The target is the glutamine-binding periplasmic protein of an Ensifer bacterium.

Target sequence: MIVSGIYINDKRRETYDGVSYMKSATAMVTKAGSDAIKVPEDLSGKVIALEAGAYYKQERIEPLNKVLAAKGQAPVEVQEYPTQQAAYQQVLVGRVDATMTEEAEGAYRASRSDGTLQLPYIWASDFTYGIYSRRGDSDAAQIKAGLKTLKEQGFFTGIAKKYGLDPALFDVDYDR

Starting design, a 64-residue minibinder: SERRYGMTIPIYDQDGREVLRIIISLTNEDGQTYLRIEVTDLETGEVEIYDFLIVDDEAYQLPN

Computed backbone of the complex, before any changes:
């Protein structure tokens, strides 16, 4: 059975072979034209819009607020919205300073935004999107080898350029 | 031909609509293994198909 769009992790690799095909990371999204926010600490005293139920508040903002408090700096204020689309609108209309989303989605939206959105920061992540197959499946090995060759030949850079995607989205170690 | 292995990479717009779909698969034909990459632009309906012959774990683009 092949299941795509699932994060690769160590537990799943105990039963299956995984084939990574794209990074899964968290991007900060801001309105373009401002250099005020370049790193997470620049959010001190700012407002961020997040989709309600997304893990970013607990995994990104709460730890950041502890770091800011230790430095005597104002916390990041979180405003939650029903959808990621609603959060983007708050950034676009200038009611908040930033939002957060998946890097691939954020890069696509910025590329289609006529220069109104930017991604000033990407949080590091161990996750990639992948496909699982039964362990020892030679098809998974052939796909890995093929993808590695095509990456080395610049094929994915060409696809990214043609469709307005960030080429870094395809900078994946297929051997993992 | 038989599709032995596949994955789908969806790309979404800001409204959550799928706008680009990349399908990567292996197929067998006449004893040879091919890597196929199918890119569908869901906004225009355009489909691009790229076939690569797999030899000794390397991909080679096929002539048109």
């Amino acid at each position: 059975m092949i299941v795509s769009g699932i994060y690769i992790n160590d537990k799943r690799r105990e039963t299956y072979d995984g084939v990574s095909y794209m990074k899964s990371a968290t991007a900060m999204v801001t309105k373009a034209g401002s250099d005020a926010i370049k790193v997470p600490e620049d959010l001190s005293g700012k407002v961020i819009a997040l989709e309600a139920g997304a893990y970013y508040k607990q995994e990104r903002i709460e730890p950041l607020n502890k770091v800011l408090a230790a430095k005597g700096q104002a916390p990041v204020e979180v405003q939650e919205y029903p959808t990621q689309q609603a959060a983007y609108q708050q950034v676009l209309v200038g009611r908040v300073d930033a939002t957060m989303t998946e890097e691939a989605e954020g890069a696509y939206r910025a590329s289609r935004s006529d220069g109104t959105l930017q991604l000033p920061y990407i949080w590091a992540s161990d996750f990639t999107y992948g496909i699982y197959s039964r362990r020892g499946d030679s098809d998974a090995a052939q796909i890995k080898a093929g993808l590695k060759t095509l990456k080395e030949q610049g094929f994915f850079t060409g696809i990214a350029k043609k469709y307005g995607l960030d080429p870094a989205l395809f900078d994946v170690d297929y051997d993992r | 031909s038989e599709r032995r292995y596949g994955m789908t990479i969806p790309i979404y717009d800001q409204d959550g609509r799928e706008v680009l779909r990349i399908i990567i698969s292996l197929t067998n034909e006449d004893g040879q293994t091919y890597l196929r990459i199918e890119v569908t632009d869901l906004e225009t309906g355009e489909v691009e198909i790229y076939d690569f012959l797999i030899v000794d774990d390397e991909a080679y683009q096929l002539p048109n």

Every structure described here, and every gain, loss or tie in affinity, comes from computation rather than measurement.

## Variant 1: positions 39 and 52

Mutating the binder's Val39 to Phe and Phe52 to His leaves predicted affinity about the same. In the starting design, Val39 on the third strand rests against the target's Tyr163, and Phe52 on the fourth meets its Leu150 and Phe155. Histidine is a more polar partner for that hydrophobic pair, but the variant cannot be placed reliably, so its new contacts are unknown. The starting design remains the working design.

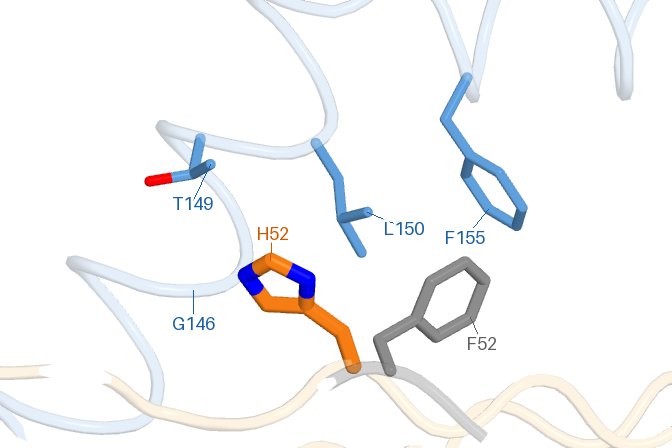
Phe52 to His near the target's Leu150 and Phe155, with the old side chain in gray, the new one in orange and target residues in blue. Each close-up shows one of several predicted models, with close polar atoms joined by dashes; a bond that most other predictions lack is treated as absent in the text.

## Variant 2: positions 37 and 58

With Ile37 to Arg and Glu58 to Gln, predicted affinity falls. Ile37, on the third strand, also touches the target's Leu150 and Phe155, whereas Glu58 has no lasting contact. Placing a charge against nonpolar side chains is a plausible cause, though the binding geometry is uncertain and the mutations are not tested separately.

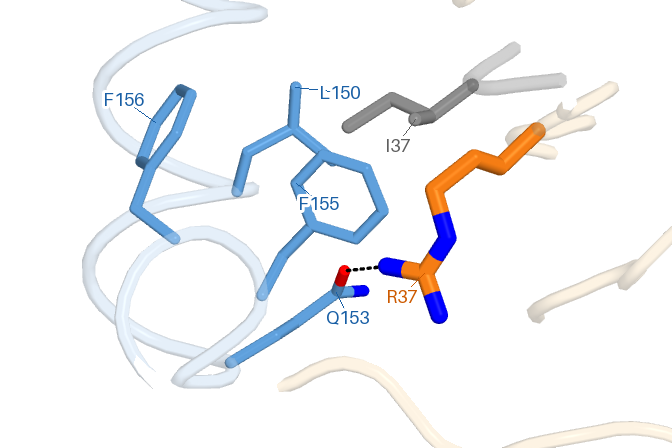
Ile37 to Arg, with the target's Leu150, Gln153, Phe155 and Phe156.

## Variant 3: positions 39 and 46

Val39 to Ile and Glu46 to His make no appreciable difference to predicted affinity. The larger Ile39 keeps the target's Tyr163 and reaches its Ile159, while position 46 makes no stable contact in either form. The binder also shifts: its Tyr50 gains a hydrogen bond to the target's Lys162, but its Tyr5 and Met7 leave the target's Ile131. Gains and losses may cancel, and neither mutation is kept.

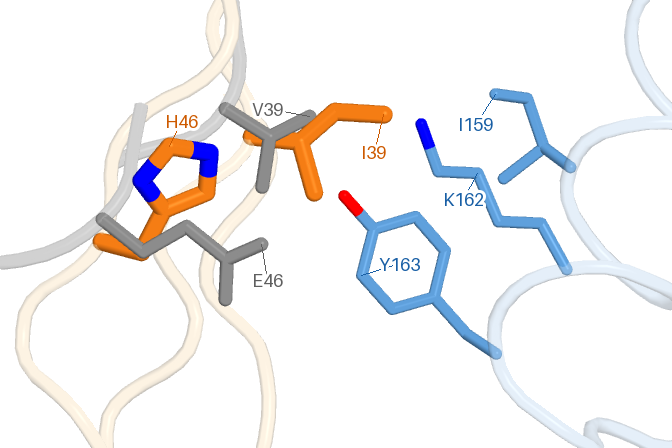
Val39 to Ile and Glu46 to His, with the target's Ile159, Lys162 and Tyr163.

## Variant 4: positions 14 and 50

Predicted affinity holds steady with Gln14 to Glu and Tyr50 to Phe. Loop position 14 has no regular partner before or after. On the fourth strand, Phe50 keeps the target's Phe155 and exchanges its Ile159 for Leu150, which suggests that the tyrosine hydroxyl is dispensable here. The working design is unchanged.

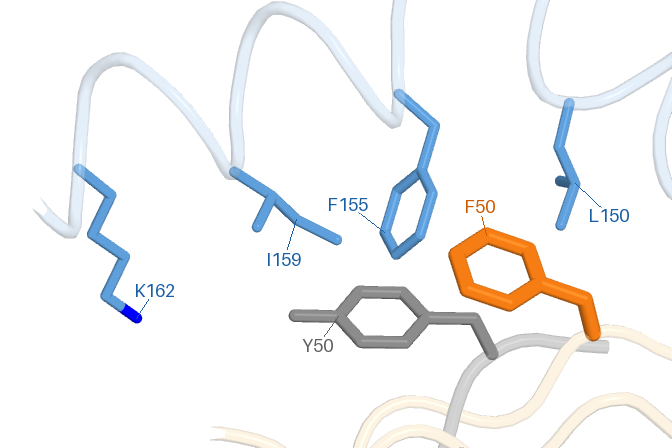
Tyr50 to Phe among the target's Leu150, Phe155, Ile159 and Lys162.

## Variant 5: positions 15 and 35

The variant carrying Asp15 to Ser and Leu35 to Trp is neither a better nor a poorer predicted binder. Position 15 stays free of steady contacts. Leu35, on the third strand, lies against Ile143 and Gly146 of a target helix, and tryptophan extends this to Leu147 and Leu150. The binder moves, with its Arg3 replacing Arg4 in a salt bridge to the target's Asp139. The larger ring seems to fit without a net benefit, and the variant is set aside.

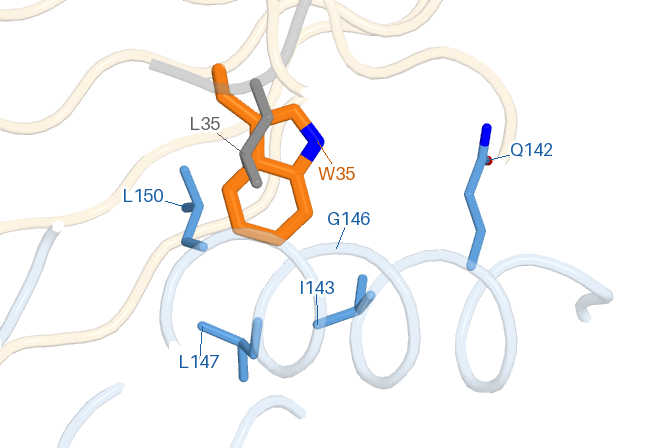
Leu35 to Trp beside the target's Ile143, Gly146, Leu147 and Leu150.

## Variant 6: positions 41 and 57

Asp41 to Gln and Asp57 to Asn leave predicted affinity essentially level. Asp41 only grazes the target's Tyr163, and Asp57 its Ala145, so these charges may contribute little at this stage. The variant has no dependable modelled position and is not carried forward.

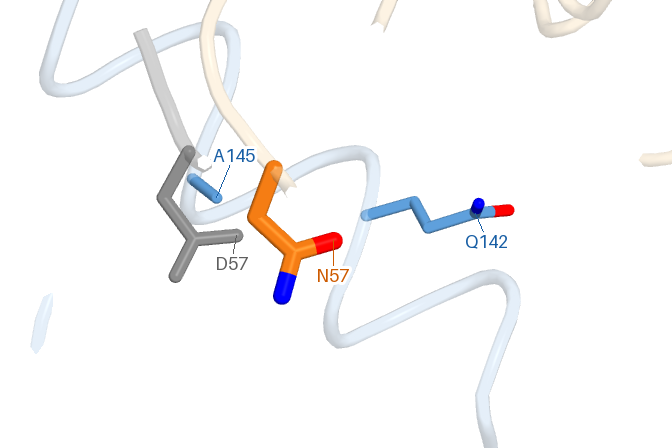
Asp57 to Asn near the target's Gln142 and Ala145.

## Variant 7: positions 35 and 57

Leu35 to Glu together with Asp57 to Arg gives a poorer predicted binder. The first puts a carboxylate where leucine covered the target's Ile143 and Gly146, and the second reverses a charge at the interface's edge. Burying an acid on a nonpolar surface would be costly, but with the new placement unresolved, this remains an inference.

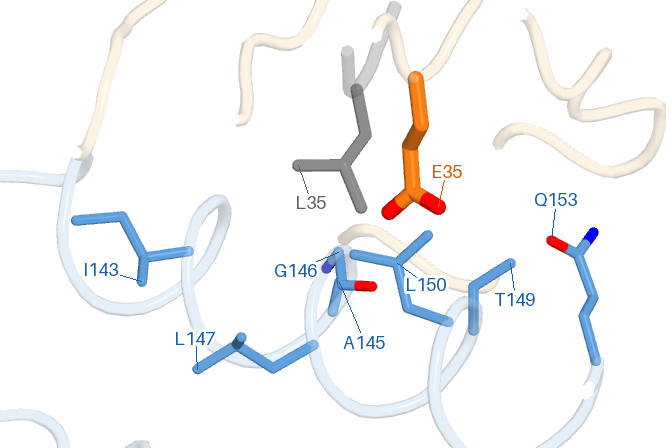
Leu35 to Glu, with target residues including Ile143, Gly146 and Leu150.

## Variant 8: positions 26 and 50

Predicted affinity falls with Leu26 to His and Tyr50 to Met. Leu26, on the second strand, nestles against the target's Asp139, Gln142 and Ile143, and Tyr50 lays its ring on the target's Phe155 and Ile159. Either a polar ring at 26 or a flexible chain at 50 could loosen the packing. The modelled complex is too uncertain to say which.

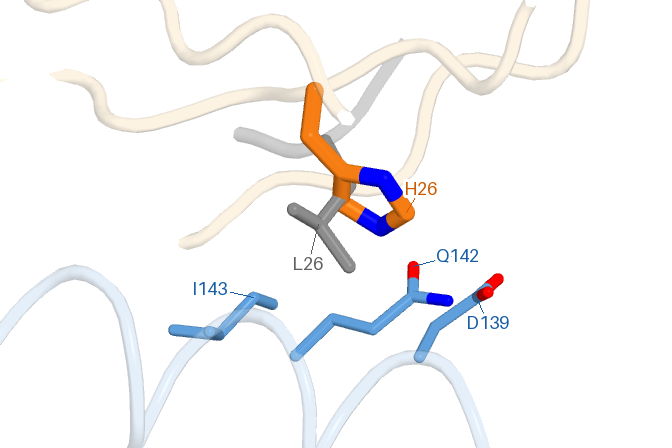
Leu26 to His beside the target's Asp139, Gln142 and Ile143.

## Variant 9: positions 11 and 12

With Ile11 to Leu and Tyr12 to Phe, predicted affinity rises. Both lie in the loop after the binder's first strand. Ile11 touched the target's Met22, and leucine, which branches farther from the backbone, also reaches its Leu165 and Phe170. Tyr12 only brushed the target's Glu105 and Tyr108, while Phe12 sits firmly against Glu105. Closer packing of the loop probably explains the gain, though the credit cannot be divided. This variant becomes the working design.

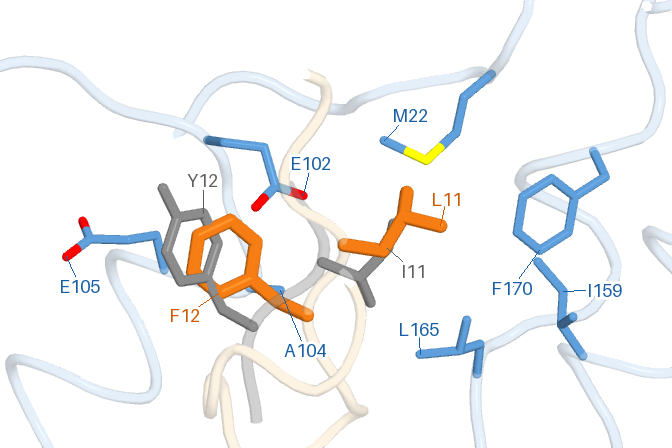
Ile11 to Leu and Tyr12 to Phe near the target's Met22, Glu105, Leu165 and Phe170, with the old binder overlaid on the new pose.

## Variant 10: positions 8 and 14

Thr8 to Leu and Gln14 to Asp make a poorer predicted binder than the new working design. These loop residues had only glancing contacts, Thr8 with the target's Ser4 and Gln14 with its Gly164. Such light contacts do not explain the loss, and the variant yields no trustworthy arrangement to inspect.

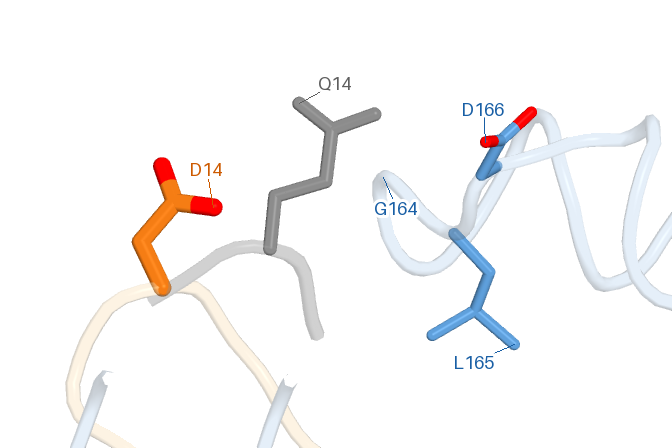
Gln14 to Asp near the target's Gly164, Leu165 and Asp166, with the variant overlaid on the earlier design's pose.

## Variant 11: positions 8 and 17

Predicted affinity rises sharply with Thr8 to Ser and Arg17 to Met. Where Thr8 skimmed the target's Ser4, Ser8 makes a backbone hydrogen bond to Tyr21 on a target strand. Arg17 had a faint contact with the target's Tyr108, and Met17 has no steady one. The binder resettles, its Arg3 taking over from Arg4 at the target's Asp139 and its Tyr5 reaching the target's Ser133.

Serine lacks threonine's methyl group and may let the backbone approach more closely, although Met17 could also contribute. Both mutations join the working design.

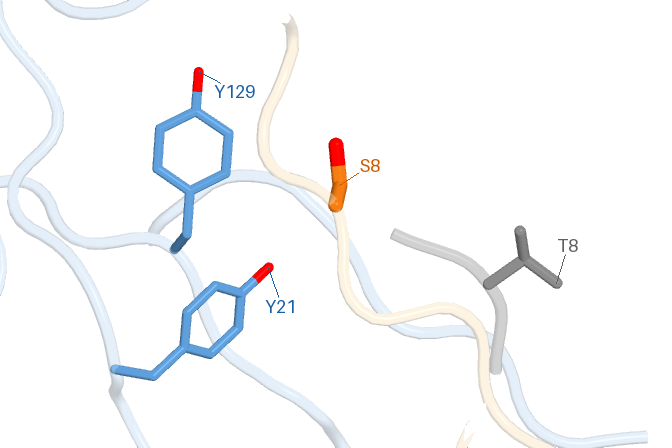
Thr8 to Ser near the target's Tyr21 and Tyr129, with the old binder overlaid on the new pose.

## Variant 12: positions 3 and 43

Arg3 to Met and Glu43 to Gln have no clear effect on predicted affinity. Arg3, on the first strand, loses its salt bridge to the target's Asp139, and loop residue Glu43 loses its bridge to the target's Arg112. Both replacements make only marginal contact. These ion pairs may be worth little because water competes for the charges. The working design keeps Arg3 and Glu43.

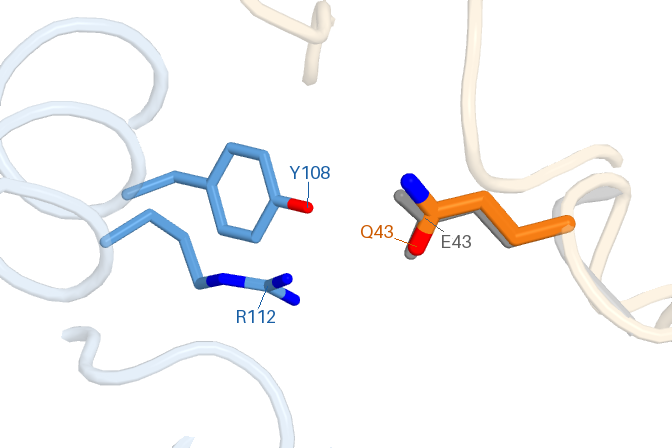
Glu43 to Gln beside the target's Tyr108 and Arg112.

## Variant 13: positions 8 and 26

Ser8 to Thr with Leu26 to Ile produces a much poorer predicted binder. Ser8 supplied the backbone bond to the target's Tyr21, and Leu26 fitted against its Asp139, Gln142 and Ile143. Both replacements branch next to the backbone and might disturb those fits, but no reliable complex emerges. The result is consistent with a preference for serine at 8 without isolating it.

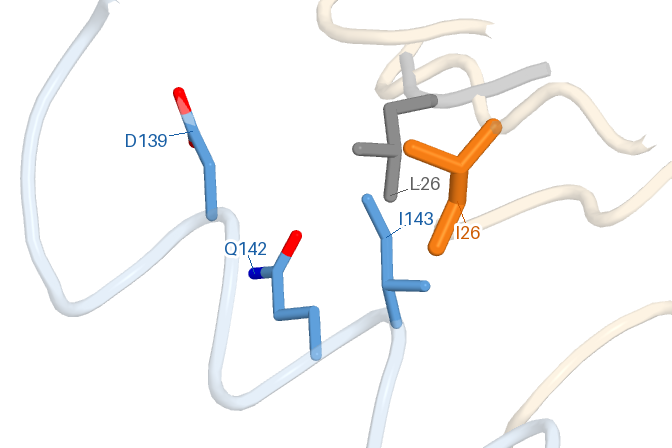
Leu26 to Ile, with the target's Asp139, Gln142 and Ile143.

## Variant 14: positions 15 and 26

Predicted affinity falls steeply with Asp15 to Gln and Leu26 to Gln. Asp15 had just a slight contact with the target's Gln85, so the well-packed Leu26 is the likelier source, though the new contacts cannot be determined. Histidine, isoleucine and glutamine at 26 have each accompanied a loss, suggesting that leucine's shape matters along with its hydrophobicity.

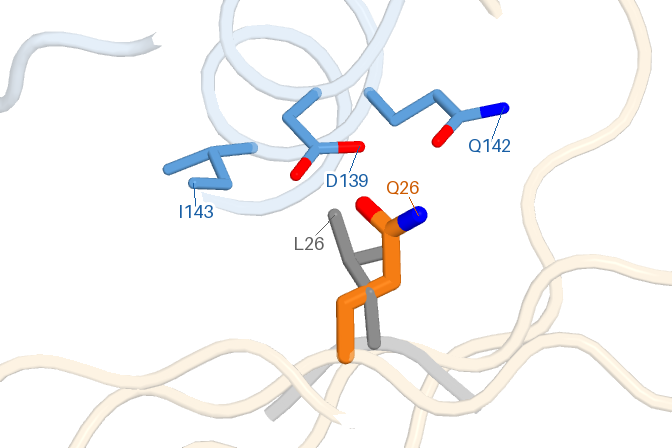
Leu26 to Gln near the target's Asp139, Gln142 and Ile143, with the variant overlaid on the earlier design's pose.

## Variant 15: positions 3 and 12

After Arg3 to Lys and Phe12 to Glu, predicted affinity is about unchanged. Lys3 keeps the salt bridge to the target's Asp139 and adds one to its Asp137. Glu12 gives up the ring's packing against the target's Glu105 and only skirts that residue, Gln85, Tyr108 and Arg109. Either the ring is dispensable or the lysine offsets its loss. Neither mutation is adopted.

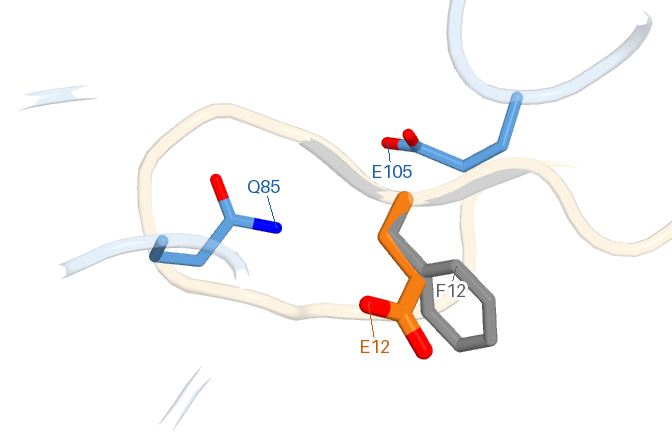
Phe12 to Glu near the target's Gln85 and Glu105.

## Variant 16: positions 10 and 35

The combination of Pro10 to Glu and Leu35 to Tyr is a far poorer predicted binder. Pro10 rested on the target's Tyr129, whereas glutamate only brushes its Ser4 and Thr128. Tyr35 leaves the target's Ile143 for Gln142 and Gly146, hydrogen bonding to the Gln142 backbone. The binder shifts, and its Tyr5 loses the target's Ile131.

Tryptophan was tolerated at 35 in an earlier background, so bulk alone is an unlikely explanation. Losing proline's packing and its restraint on the loop may contribute.

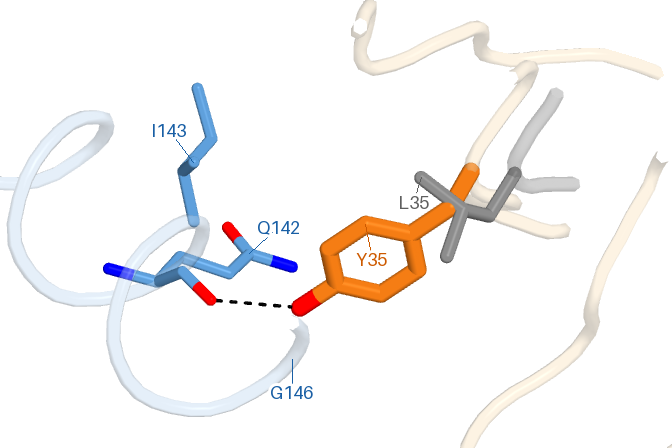
Leu35 to Tyr beside the target's Gln142, Ile143 and Gly146, with the old binder overlaid on the new pose.

## Variant 17: positions 5 and 13

Tyr5 to Phe and Asp13 to Thr bring a large fall in predicted affinity. Tyr5, on the first strand, sits among the target's Ile2, Ile131, Ser133, Asp139 and Ile143 and hydrogen bonds to Asp139. Phe5 cannot make that bond and keeps only the packing on Asp139 and Ile143. The binder slips, and its Met7 leaves the target's Tyr21. Position 13 has only light contacts before and after, so the hydroxyl is the likelier anchor, though it is not tested alone.

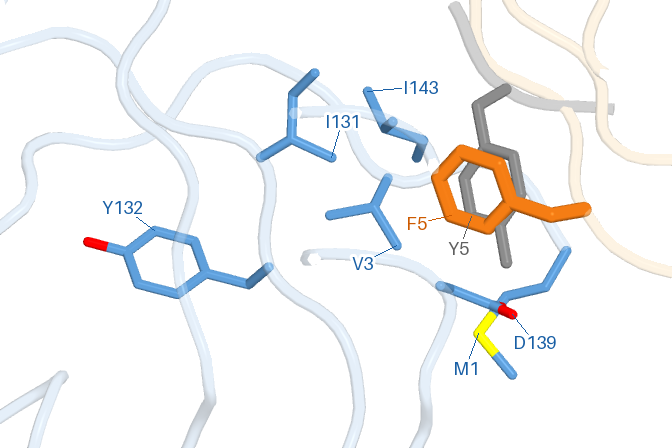
Tyr5 to Phe near the target's Ile131, Asp139 and Ile143, with the old binder overlaid on the new pose.

## Variant 18: positions 5 and 35

With Tyr5 to Leu and Leu35 to Ile, predicted affinity falls markedly. Leucine at 5 lacks both the ring and the hydroxyl that engaged the target's Asp139, and isoleucine reshapes the side chain that met its Ile143. The binder's placement is unresolved and either mutation could matter, but the result fits a need for tyrosine at 5.

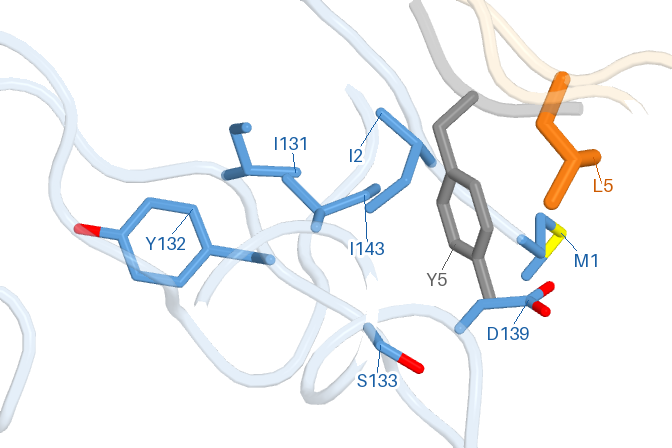
Tyr5 to Leu among the target's Ile2, Ile131, Ser133, Asp139 and Ile143.

## What the predictions favor

The best design is variant 11, which carries Thr8 to Ser, Ile11 to Leu, Tyr12 to Phe and Arg17 to Met. It is a far better predicted binder than the starting design, and its interface is modelled with confidence.

Final design: SERRYGMSIPLFDQDGMEVLRIIISLTNEDGQTYLRIEVTDLETGEVEIYDFLIVDDEAYQLPN

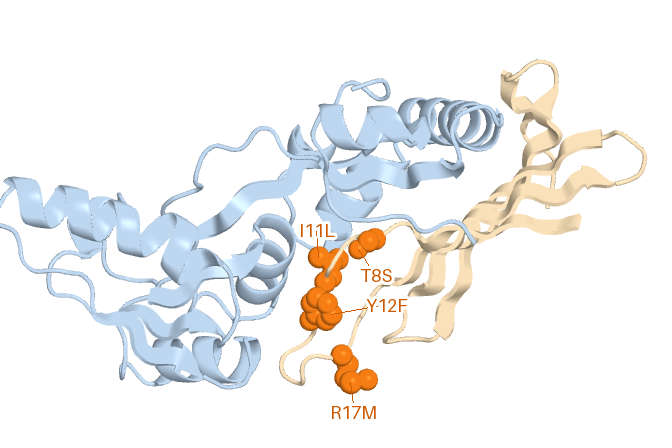
The final complex, with the target in pale blue, the binder in pale orange and the side chains that differ from the start as orange spheres.

The predictions favor a binder whose first strand and following loop lie close to the target. Tyrosine at 5 combines packing with a hydrogen bond to the target's Asp139, and Met7 contacts its Tyr21, Ile131, Leu147 and Phe156. A small serine at 8 accompanies the backbone bond to the target's Tyr21, and proline at 10 rests on its Tyr129. Nonpolar Ile9 meets the target's Met22, Ile159 and Phe170, while Leu11 now lies against its Ala104, Tyr108, Tyr163 and Leu165.

Across the binder's sheet, the predictions favor hydrophobic side chains facing the target's helices: leucines at 26 and 35 against Ile143, and Ile37, Val39, Tyr50 and Phe52 over the patch formed by the target's Leu150 and Phe155. The salt bridges from binder positions 3 and 43 appear less important, and extra contacts alone do not ensure higher predicted affinity.

Because every variant pairs two mutations, the cautions for individual positions are inferences. They are to avoid charges at 35 and 37, bulkier or branched residues at 8, and replacement of the binder's Tyr5, Pro10 or Leu26.